# Side-chain changes in a minibinder against an outer membrane β-barrel protein

The target was an outer membrane protein beta-barrel domain-containing protein from Gammaproteobacteria.

Target sequence: MHKILIPLLMLSTSFSSAANSYTADTYYVGVDYMLTDIDISGENAKPGMTGIRFGASNNNIAFEAQYLISNKTDNIYRMEFDLENSKALYLVMQSDTMQGFHFDVALGYAENELAVTGPEFTYNGTEKYSGFSWNISIQQEIPFIPNTQVRLAYQSLFKNDDFDISGIALGLTYQF

Starting binder sequence: QNVEFDEDGEHSLIKIIKDGIKAADEYMKENGGDDEETFEKALKAMYKAMNKRVDEYIAEKAQ

In silico complex, binder last:
């Protein structure tokens, strides 16, 4: 709580002021699959995640929330790594759209819950890792399906001196 | 056992796992690392290192 509390408080106060002066041109929802890579000392676990995104955009700037949940686990030395969930808030800078295509850069904060178990590890281990998070993405309108885009993204959910959590997400975005 | 680790401390879950992986990697390097028996022994070394460190944390926190 203490590691994310101050940013959440500052975001809450800014959101209140922005709500008085900000009018979204577009709202959107998205669904994604993320092929995740947890890199610990050169060993990699590649759990999978499914998630949703929710955002509001005006003038190529969006506020976005992302919630990912575990879809699949993976192992390092038969230890099972489960990235149980990831919750993030982003400020998204969006390019202009050219022939149905645009790209985005997102900067924000994520809280990630990691569970690790093993057959001879006598303790269940879970821990939350929170910090700076970012992604870049490209999106392409789907022909014949209005307001719908395919999204391909590279996402960094967490990084410190000990390990990082990153990966590639493929999904759909629907604007309304 | 459900143990809450301190992500900022010396005994964070990730640091414990890193020690385990290091023990397994060292065993594999010293012993060839190609066969099932060597891999199983590397896993045993890994879990021994991890469980020892968790036990030390629990003992330290009980003070």
């Amino acid at each position: 709580m203490h590691k994310i509390l101050i940013p959440l408080l500052m975001l809450s106060t800014s959101f209140s002021s922005a709500a008085n002066s900000y009018t979204a041109d577009t709202y959107y929802v998205g669904v994604d699959y993320m092929l995740t890579d947890i890199d610990i000392s050169g060993e990699n676990a590649k759990p999978g995640m499914t998630g949703i995104r929710f955002g509001a955009s005006n003038n190529n700037i969006a506020f976005e929330a992302q919630y990912l949940i575990s879809n699949k686990t993976d192992n390092i030395y038969r230890m099972e790594f489960d990235l149980e969930n990831s919750k993030a808030l982003y400020l998204v800078m969006q390019s202009d759209t050219m022939q149905g295509f645009h790209f985005d850069v997102a900067l924000g904060y994520a809280e990630n819950e990691l569970a690790v178990t093993g057959p001879e590890f006598t303790y269940n281990g879970t821990e939350k890792y929170s910090g700076f998070s970012w992604n870049i993405s490209i999106q392409q309108e789907i022909p014949f399906i209005p307001n719908t885009q395919v999204r391909l993204a590279y996402q960094s959910l967490f990084k410190n001196d000990d390990f990082d959590i990153s990966g590639i997400a493929l999904g759909l975005t629907y604007q309304f | 056992q459900n143990v809450e680790f301190d992500e900022d401390g010396e005994h964070s879950l990730i640091k414990i796992i890193k020690d385990g992986i290091k023990a397994a990697d060292e065993y594999m390097k010293e012993n060839g690392g190609d066969d099932e028996e060597t891999f199983e022994k590397a896993l045993k070394a890994m879990y021994k290192a991890m469980n020892k460190r968790v036990d030390e944390y629990i003992a330290e926190k009980a003070q």

All structures and binding outcomes reported here were predicted by computation, and none was measured in an assay.

1. When Gln1 to Met and Lys44 to Val were introduced into the starting binder, predicted binding held steady. Met1, at the binder's N-terminus, still lay against target Tyr123 but lost the backbone hydrogen bond that Gln1 had made with target Asn124. Lys44, in the second helix, had only grazed target Glu120, and valine made no lasting contact. Neither position appeared to contribute much. The starting design remained the template, meaning the best design so far, on which each new variant was built.

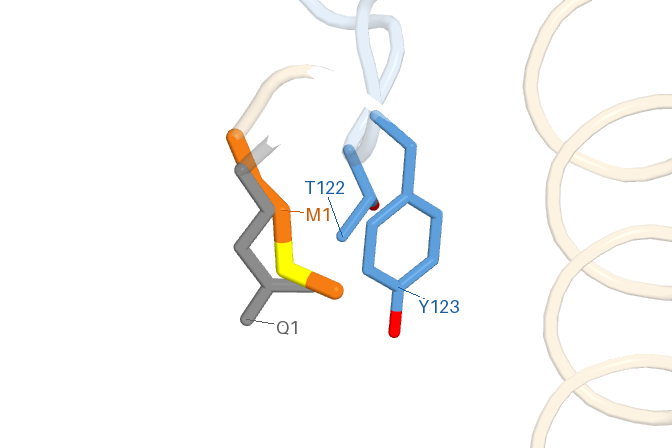
Gln1 to Met beside target Thr122 and Tyr123, with the old side chain in gray, the new one in orange and target residues in blue. Here and below, any dashes link polar atoms that lie close in one sampled model; the discussion ignores those that don't recur across predictions.

2. Leu13 to Phe and Glu40 to Lys, placed together in the template, seemed strongly unfavorable to predicted binding. The variant could not be positioned reliably on the target. In the template, Leu13 in the first helix had rested against target Gly125, Thr126 and Glu127, and Glu40 in the second had formed a salt bridge with target Arg78. A bulky ring may have crowded the first site, or lysine may have been repelled at the second, but the two effects could not be separated. Both changes were discarded.

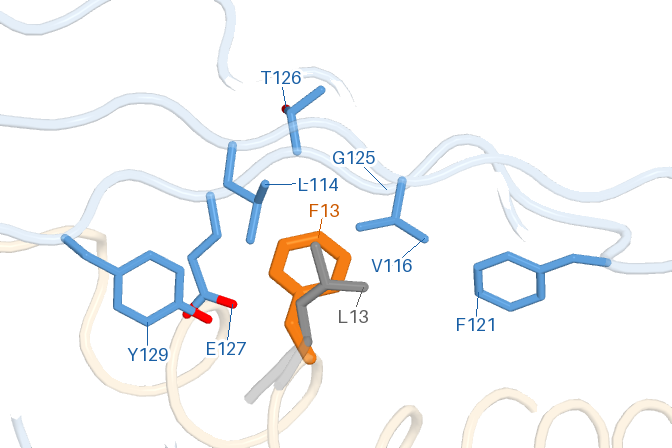
Leu13 to Phe, laid onto the earlier design's pose, with target Val116, Phe121, Gly125, Thr126 and Glu127.

3. The computed ranking placed Gln1 to His, Ile21 to Ser and Asp25 to Arg, taken together, below the template. Again, no dependable binding pose emerged. Gln1 had touched target Tyr123 and Asn124. In the first helix, Ile21 had sat among target Ile40, Glu43, Ile76 and Met79, while Asp25 had hydrogen-bonded to target Tyr77. A small, polar serine would cover that largely hydrophobic patch poorly, although none of these changes was tested alone. The template was retained.

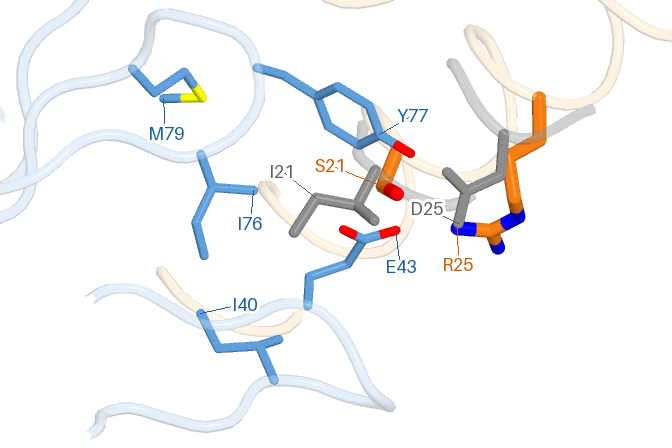
Ile21 to Ser and Asp25 to Arg, with target Ile40, Glu43, Ile76, Tyr77 and Met79.

4. Introducing Asp55 to Tyr left predicted binding about the same. Late in the second helix, a hydrogen bond to target Tyr123 gave way to contact with target Thr122, and binder Glu7 lost a hydrogen bond to target Glu127. The position apparently tolerated very different side chains, and the change was not kept.

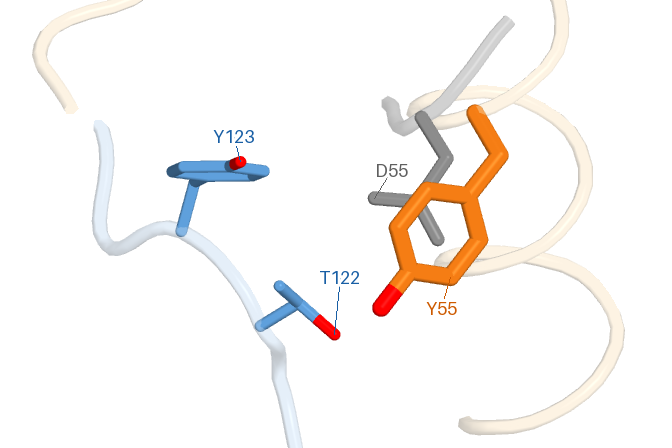
Asp55 to Tyr beside target Thr122 and Tyr123.

5. Leu13 to Gln proved highly favorable to predicted binding. Leucine had contacted target Gly125, Thr126 and Glu127, whereas glutamine contacted only Glu127. Backbone hydrogen bonds were also lost from binder residues 7, 13 and 14, while binder Asp25 gained contact with target Glu43. An amide may suit the exposed backbone and polar side chains here better than a hydrocarbon does, but the modelled contacts did not explain so large a gain. This variant became the template.

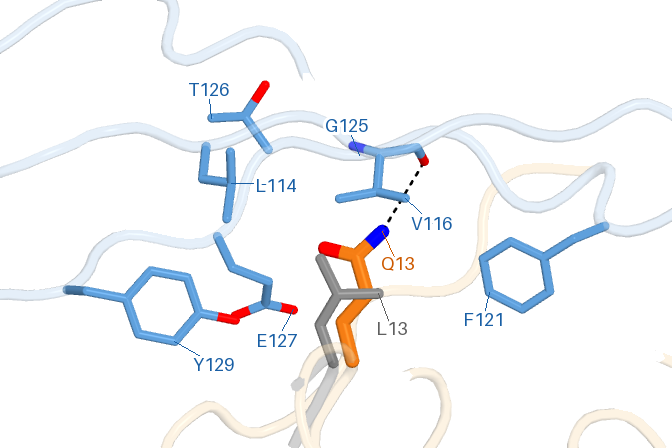
Leu13 to Gln, with target Leu114, Val116, Gly125, Thr126, Glu127 and Tyr129.

6. Tyr47 to Phe was predicted to fall below the new template. Tyrosine, in the middle of the second helix, had contacted target Glu120, and phenylalanine reached both Glu120 and Phe121. The contacts therefore gave no reason for the decline. Since the two residues differ only by a hydroxyl, that group may have suited the polar edge of this target loop. Tyr47 was kept.

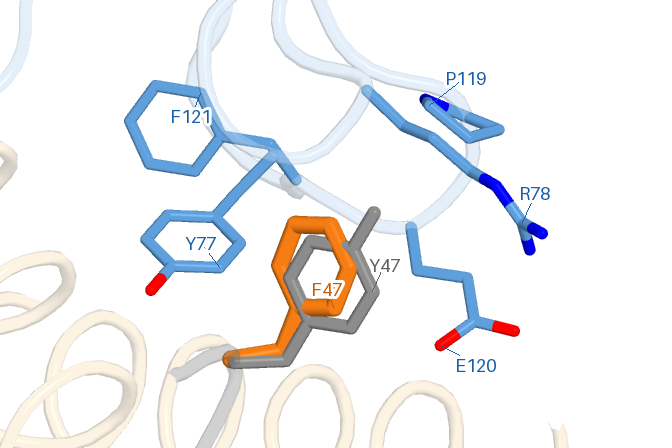
Tyr47 to Phe near target Pro119, Glu120 and Phe121.

7. With Phe5 to His and Ser12 to Ala introduced, predicted binding became tighter. Phe5, in the binder's N-terminal loop, had simply leaned on target Tyr123. Histidine kept that contact and added hydrogen bonds to target Glu127 and to the backbone of Tyr123 and Asn124, as a ring with polar nitrogens can. Ala12, at the start of the first helix, touched target Tyr123, where serine had made no consistent contact. Binder Asp6 and Gln13 also gained hydrogen bonds, to target Glu127 and the Leu114 backbone respectively. The benefit could not be assigned to either change alone, and both were carried forward.

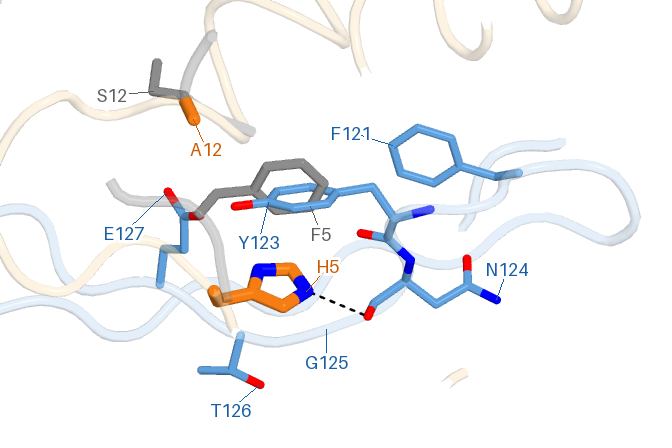
Phe5 to His and Ser12 to Ala, with target Tyr123, Asn124, Gly125 and Glu127.

8. Tyr47 to Phe, placed in this updated template, again seemed unfavorable to predicted binding. Tyrosine now lay against target Met79, Pro119, Glu120 and Phe121, and phenylalanine kept all of these and added Gly118. Farther away, binder Asp6 and Gln13 lost their newly formed hydrogen bonds, although Gln13 found another with the backbone of target Tyr123. The repeated result supported a preference for tyrosine, even though no hydrogen bond from its hydroxyl was seen. The change was dropped.

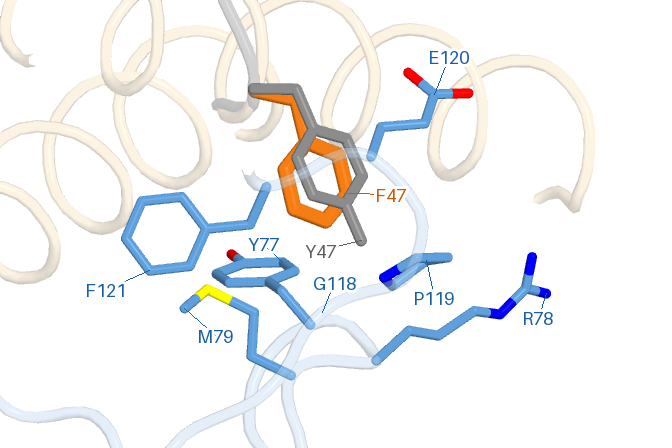
Tyr47 to Phe, with target Met79, Gly118, Pro119, Glu120 and Phe121.

9. The prediction for Ala24 to Lys put it below the template. Alanine, in the first helix, had nestled against target Tyr77. Lysine preserved that contact, hydrogen-bonded to Tyr77 and formed a salt bridge with target Glu43. However, binder His5 and Asp6 lost hydrogen bonds to target Glu127, and Gln13 changed partners. The longer side chain may have shifted the binder at a cost that the new ion pair did not repay. Alanine was retained.

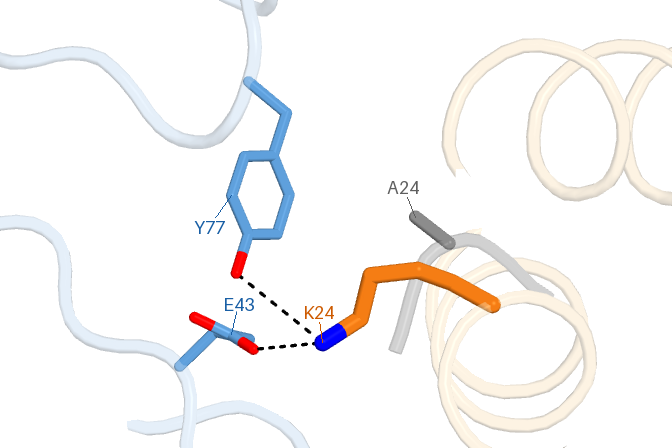
Ala24 to Lys beside target Glu43 and Tyr77.

10. When Ala24 to Trp and Tyr47 to Arg were introduced, predicted binding became much looser. Trp24 stayed against target Tyr77 and added a hydrogen bond to it. Arg47 only brushed target Glu120, giving up the tyrosine's contacts with Met79, Pro119 and Phe121. Binder Ile14 also lost its contact with target Ile40 and its hydrogen bond to Tyr129. Removal of the aromatic ring at position 47 was a plausible cause, but bulk at position 24 may have contributed. Neither change was kept.

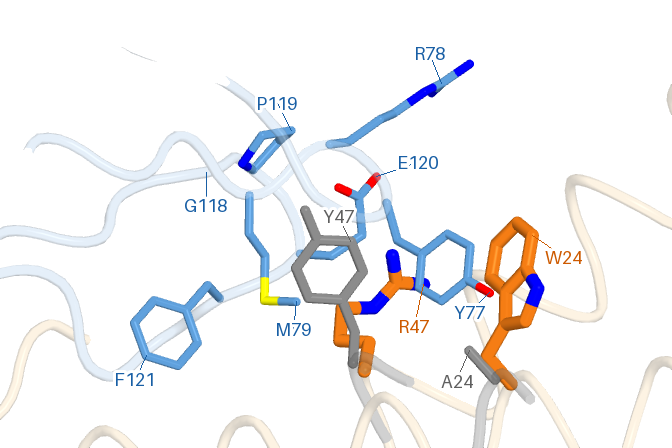
Tyr47 to Arg and Ala24 to Trp, with target Tyr77, Met79, Pro119, Glu120 and Phe121.

11. The combination of Tyr47 to Asp, Met50 to Leu and Tyr57 to Glu, all in the second helix, seemed unfavorable to predicted binding. Asp47 touched target Phe121 and hydrogen-bonded to the Thr122 backbone but no longer reached Met79, Pro119 or Glu120. Leu50 kept the methionine's contacts with target Met79 and Phe121 and added Tyr123, whereas Glu57 lost the tyrosine's contact with Tyr123. Exchanging aromatic rings for acids probably left this part of the target less well covered, though the individual effects were unresolved. The template stood.

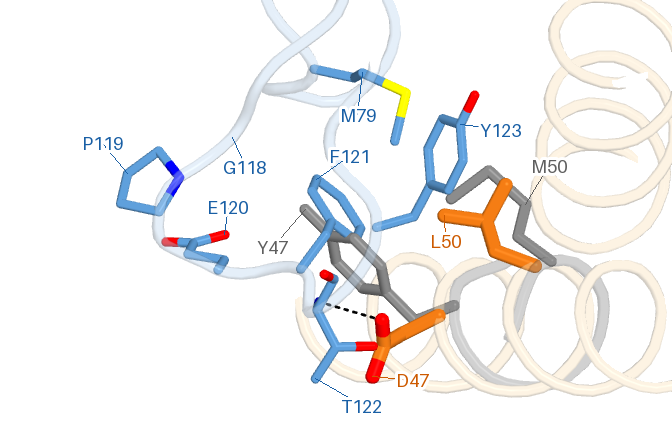
Tyr47 to Asp and Met50 to Leu, with target Met79, Glu120, Phe121, Thr122 and Tyr123.

12. A variant carrying His5 to Arg, Met28 to Leu and Phe39 to Trp ranked below the template in predicted binding. Arg5 remained against target Tyr123 and Gly125 but made none of the histidine's hydrogen bonds. Leu28 still touched target Tyr77, and Trp39 still touched Tyr77 and Arg78, although binder Glu36 lost its salt bridge with Arg78. The clearest local loss was at position 5, but that did not establish it as the cause. The variant was set aside.

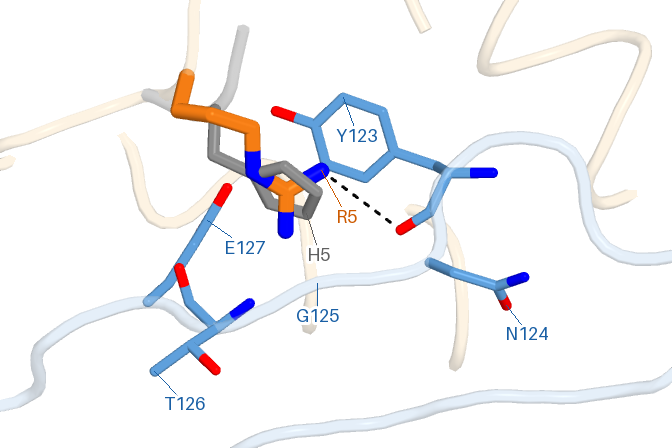
His5 to Arg, with target Tyr123, Asn124, Gly125 and Glu127.

13. Introducing His5 to Phe, Gln13 to Leu and Tyr47 to His loosened predicted binding. Phe5 touched only target Gly125. Leu13 kept a backbone hydrogen bond to target Glu127 but lost those that glutamine had made with Tyr129 and the backbone of Leu114 and Gly125. His47 retained target Glu120 and Phe121 but not Met79 or Pro119. The result was consistent with a preference for hydrogen-bonding side chains at positions 5 and 13 and for tyrosine at 47, without isolating any of them. None of the changes was adopted.

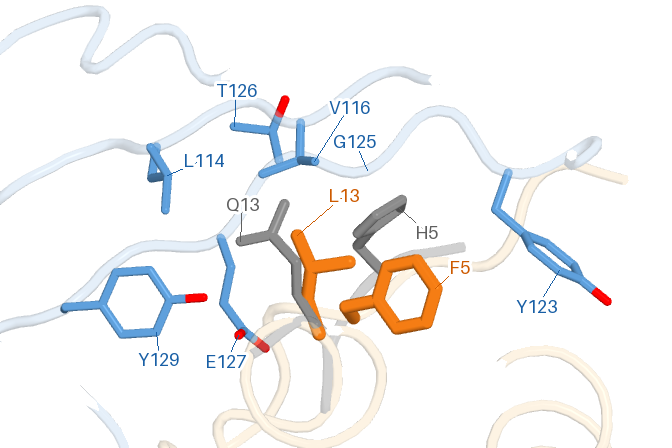
Gln13 to Leu and His5 to Phe, with target Leu114, Tyr123, Gly125, Glu127 and Tyr129.

14. Glu7 to Gln appeared inconsequential for predicted binding. Glutamate, in the N-terminal loop, had no persistent partner on the target, and glutamine made only glancing contact with target Thr126. Removing the charge evidently did little in this template, and the change was not kept.

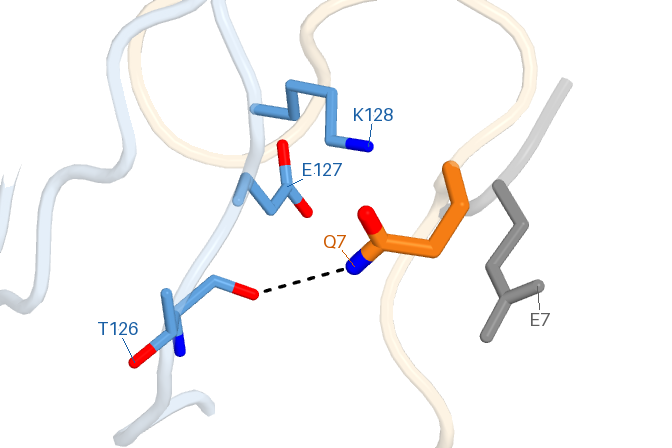
Glu7 to Gln near target Thr126, Glu127 and Lys128.

15. Together, Ala12 to Ser, Gln13 to Leu and Lys18 to Tyr were predicted to fall far below the template. Ser12 lost the alanine's contact with target Tyr123. Leu13 lay against target Phe121, Tyr123 and Glu127 without any of the glutamine's hydrogen bonds. Tyr18, in the first helix, kept contact with target Ile40 and Asp162 and added Ser41, but could not replace the lysine's salt bridge with Asp162. Binder His5 also lost several contacts. The combined loss of polar interactions probably accounted for the drop, and the template was retained.

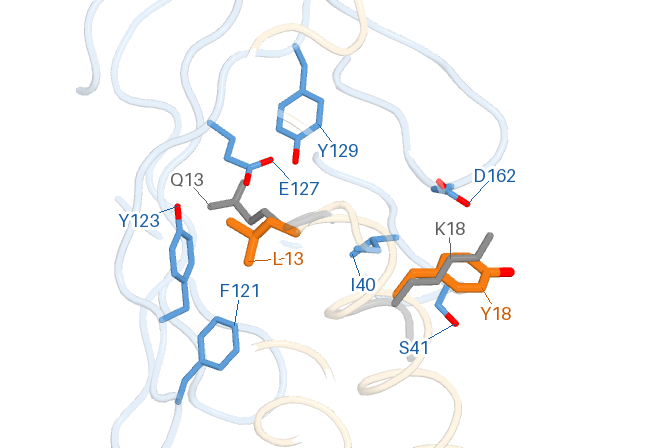
Gln13 to Leu and Lys18 to Tyr, with target Ile40, Phe121, Tyr123, Glu127, Tyr129 and Asp162.

16. When Asn2 to Leu, Glu7 to Gln and Ile58 to Leu were introduced, predicted binding tightened. None of the original residues had held a regular contact in the template. Leu2 now lay across target Thr117, Gly125 and Thr126, Gln7 hydrogen-bonded to the backbone of target Lys128, and Leu58, late in the second helix, skimmed target Tyr123. Binder Val3 gained a backbone-to-backbone hydrogen bond with target Thr126, and Glu4 a salt bridge with Lys128, while His5 let go of Glu127. The N-terminal loop thus appeared to settle along the edge of a target strand. Leu2 may have anchored it, given that Gln7 alone had been neutral, but leucine was not tested separately. All three changes entered the template.

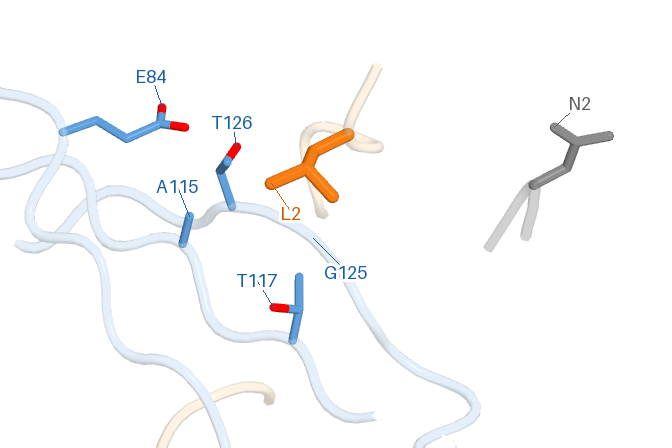
Asn2 to Leu, with the old binder laid onto the new pose, beside target Thr117, Gly125 and Thr126.

17. Glu4 to Lys seemed to make no real difference to predicted binding. Glutamate had formed a salt bridge with target Lys128 but also sat close to the like-charged target Glu113. Lysine made only marginal contact with Glu113 and Thr126. The attraction and repulsion may have roughly cancelled, so that losing both cost little. Glu4 was retained.

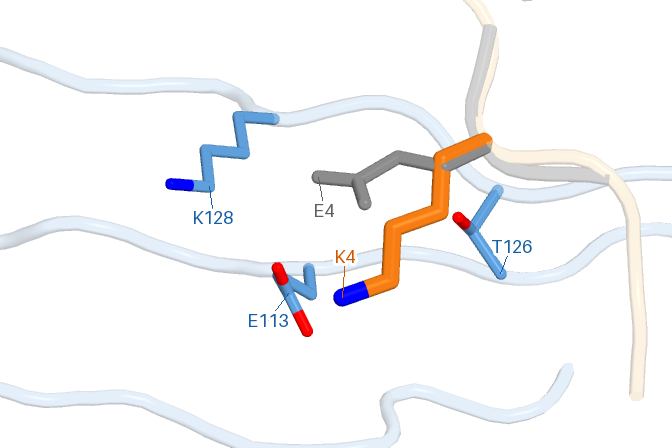
Glu4 to Lys, with target Glu113, Thr126 and Lys128.

18. The computed ranking placed Glu40 to Asp about level with the template. The shorter acid scarcely reached target Arg78, and the salt bridge was lost. That ion pair apparently contributed little, as is common for charges exposed to water. The template was left unchanged.

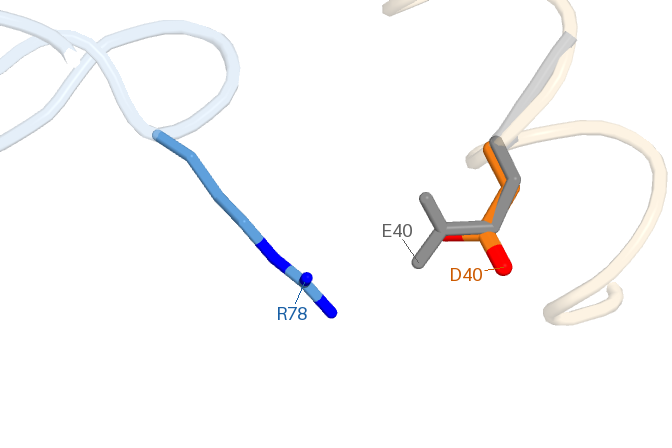
Glu40 to Asp beside target Arg78.

19. Introducing His5 to Ile gave looser predicted binding. Histidine had lain against target Tyr123, Gly125 and Thr126, hydrogen-bonding to the backbone of Tyr123 and Thr126. Isoleucine made only faint contact with target Tyr123 and Glu127. Binder Leu2 also lost target Thr117 and Thr126, and Val3 lost its backbone pairing with Thr126. This single change suggested that histidine helped hold the whole N-terminal segment in place, and His5 was kept.

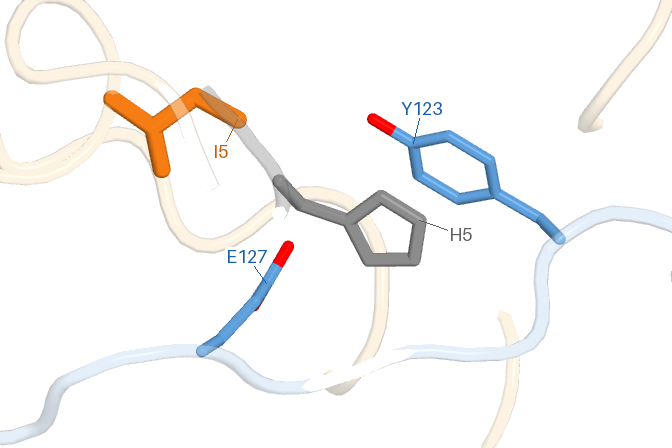
His5 to Ile, with the old binder laid onto the new pose, near target Tyr123 and Glu127.

The best design overall was variant 16. Its predicted binding was far better than that of the starting design, and its interface was modelled with confidence. It carried Asn2 to Leu, Phe5 to His, Glu7 to Gln, Ser12 to Ala, Leu13 to Gln and Ile58 to Leu.

Final binder sequence: QLVEHDQDGEHAQIKIIKDGIKAADEYMKENGGDDEETFEKALKAMYKAMNKRVDEYLAEKAQ

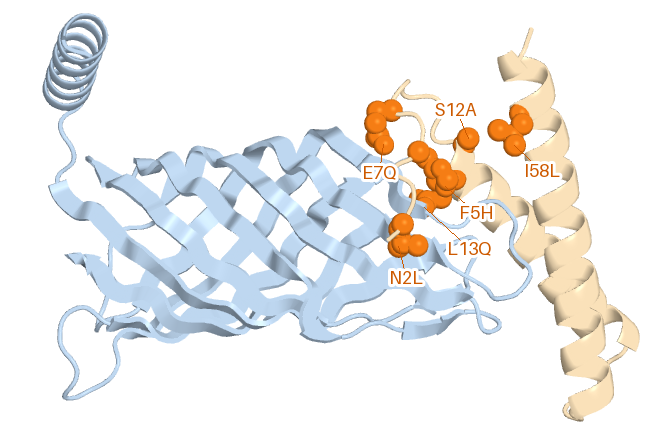
The final complex, with the target in pale blue, the binder in pale orange and the side chains that differ from the start as orange spheres.

Overall, the predictions favored a binder that met the target stretch from Tyr123 to Tyr129 with hydrogen bonds. Glutamine at binder position 13 gave the largest isolated gain, and in the final model it bonded to target Tyr129 and the backbone of Leu114 and Gly125. Histidine at position 5 was preferred to isoleucine and appeared to support backbone pairing with target Thr126. Leu2, Gln7 and Ala12 accompanied improvements but were never shown to help individually.

The rest of the modelled interface was largely hydrophobic. In the first helix, binder Ile14, Ile17 and Ile21 covered target Ile40, Ile76, Phe81, Val116 and Phe163, flanked by salt bridges from Lys15 and Lys18 to target Asp162. In the second, binder Phe39, Leu43, Met46 and Met50 covered target Tyr77, Arg78, Met79 and Phe121, while Asn51 hydrogen-bonded to target Glu120 and Thr122. Many of these binder residues were never varied, so their importance was inferred from the structure. Among those tested, the predictions favored tyrosine at position 47, even over phenylalanine, and a small residue at position 24, facing target Tyr77.

The predictions argued against nonpolar side chains at binder positions 5 and 13, long or bulky ones at 24, and any of the replacements tried for Tyr47. Variants that removed Ile21 or Lys18, or placed lysine at 40, also fared worse, though always in company with other changes. Salt bridges at the margins counted for little: those from binder Glu4 and Glu40 were lost with no clear predicted cost, and the one added at position 24 came with looser predicted binding.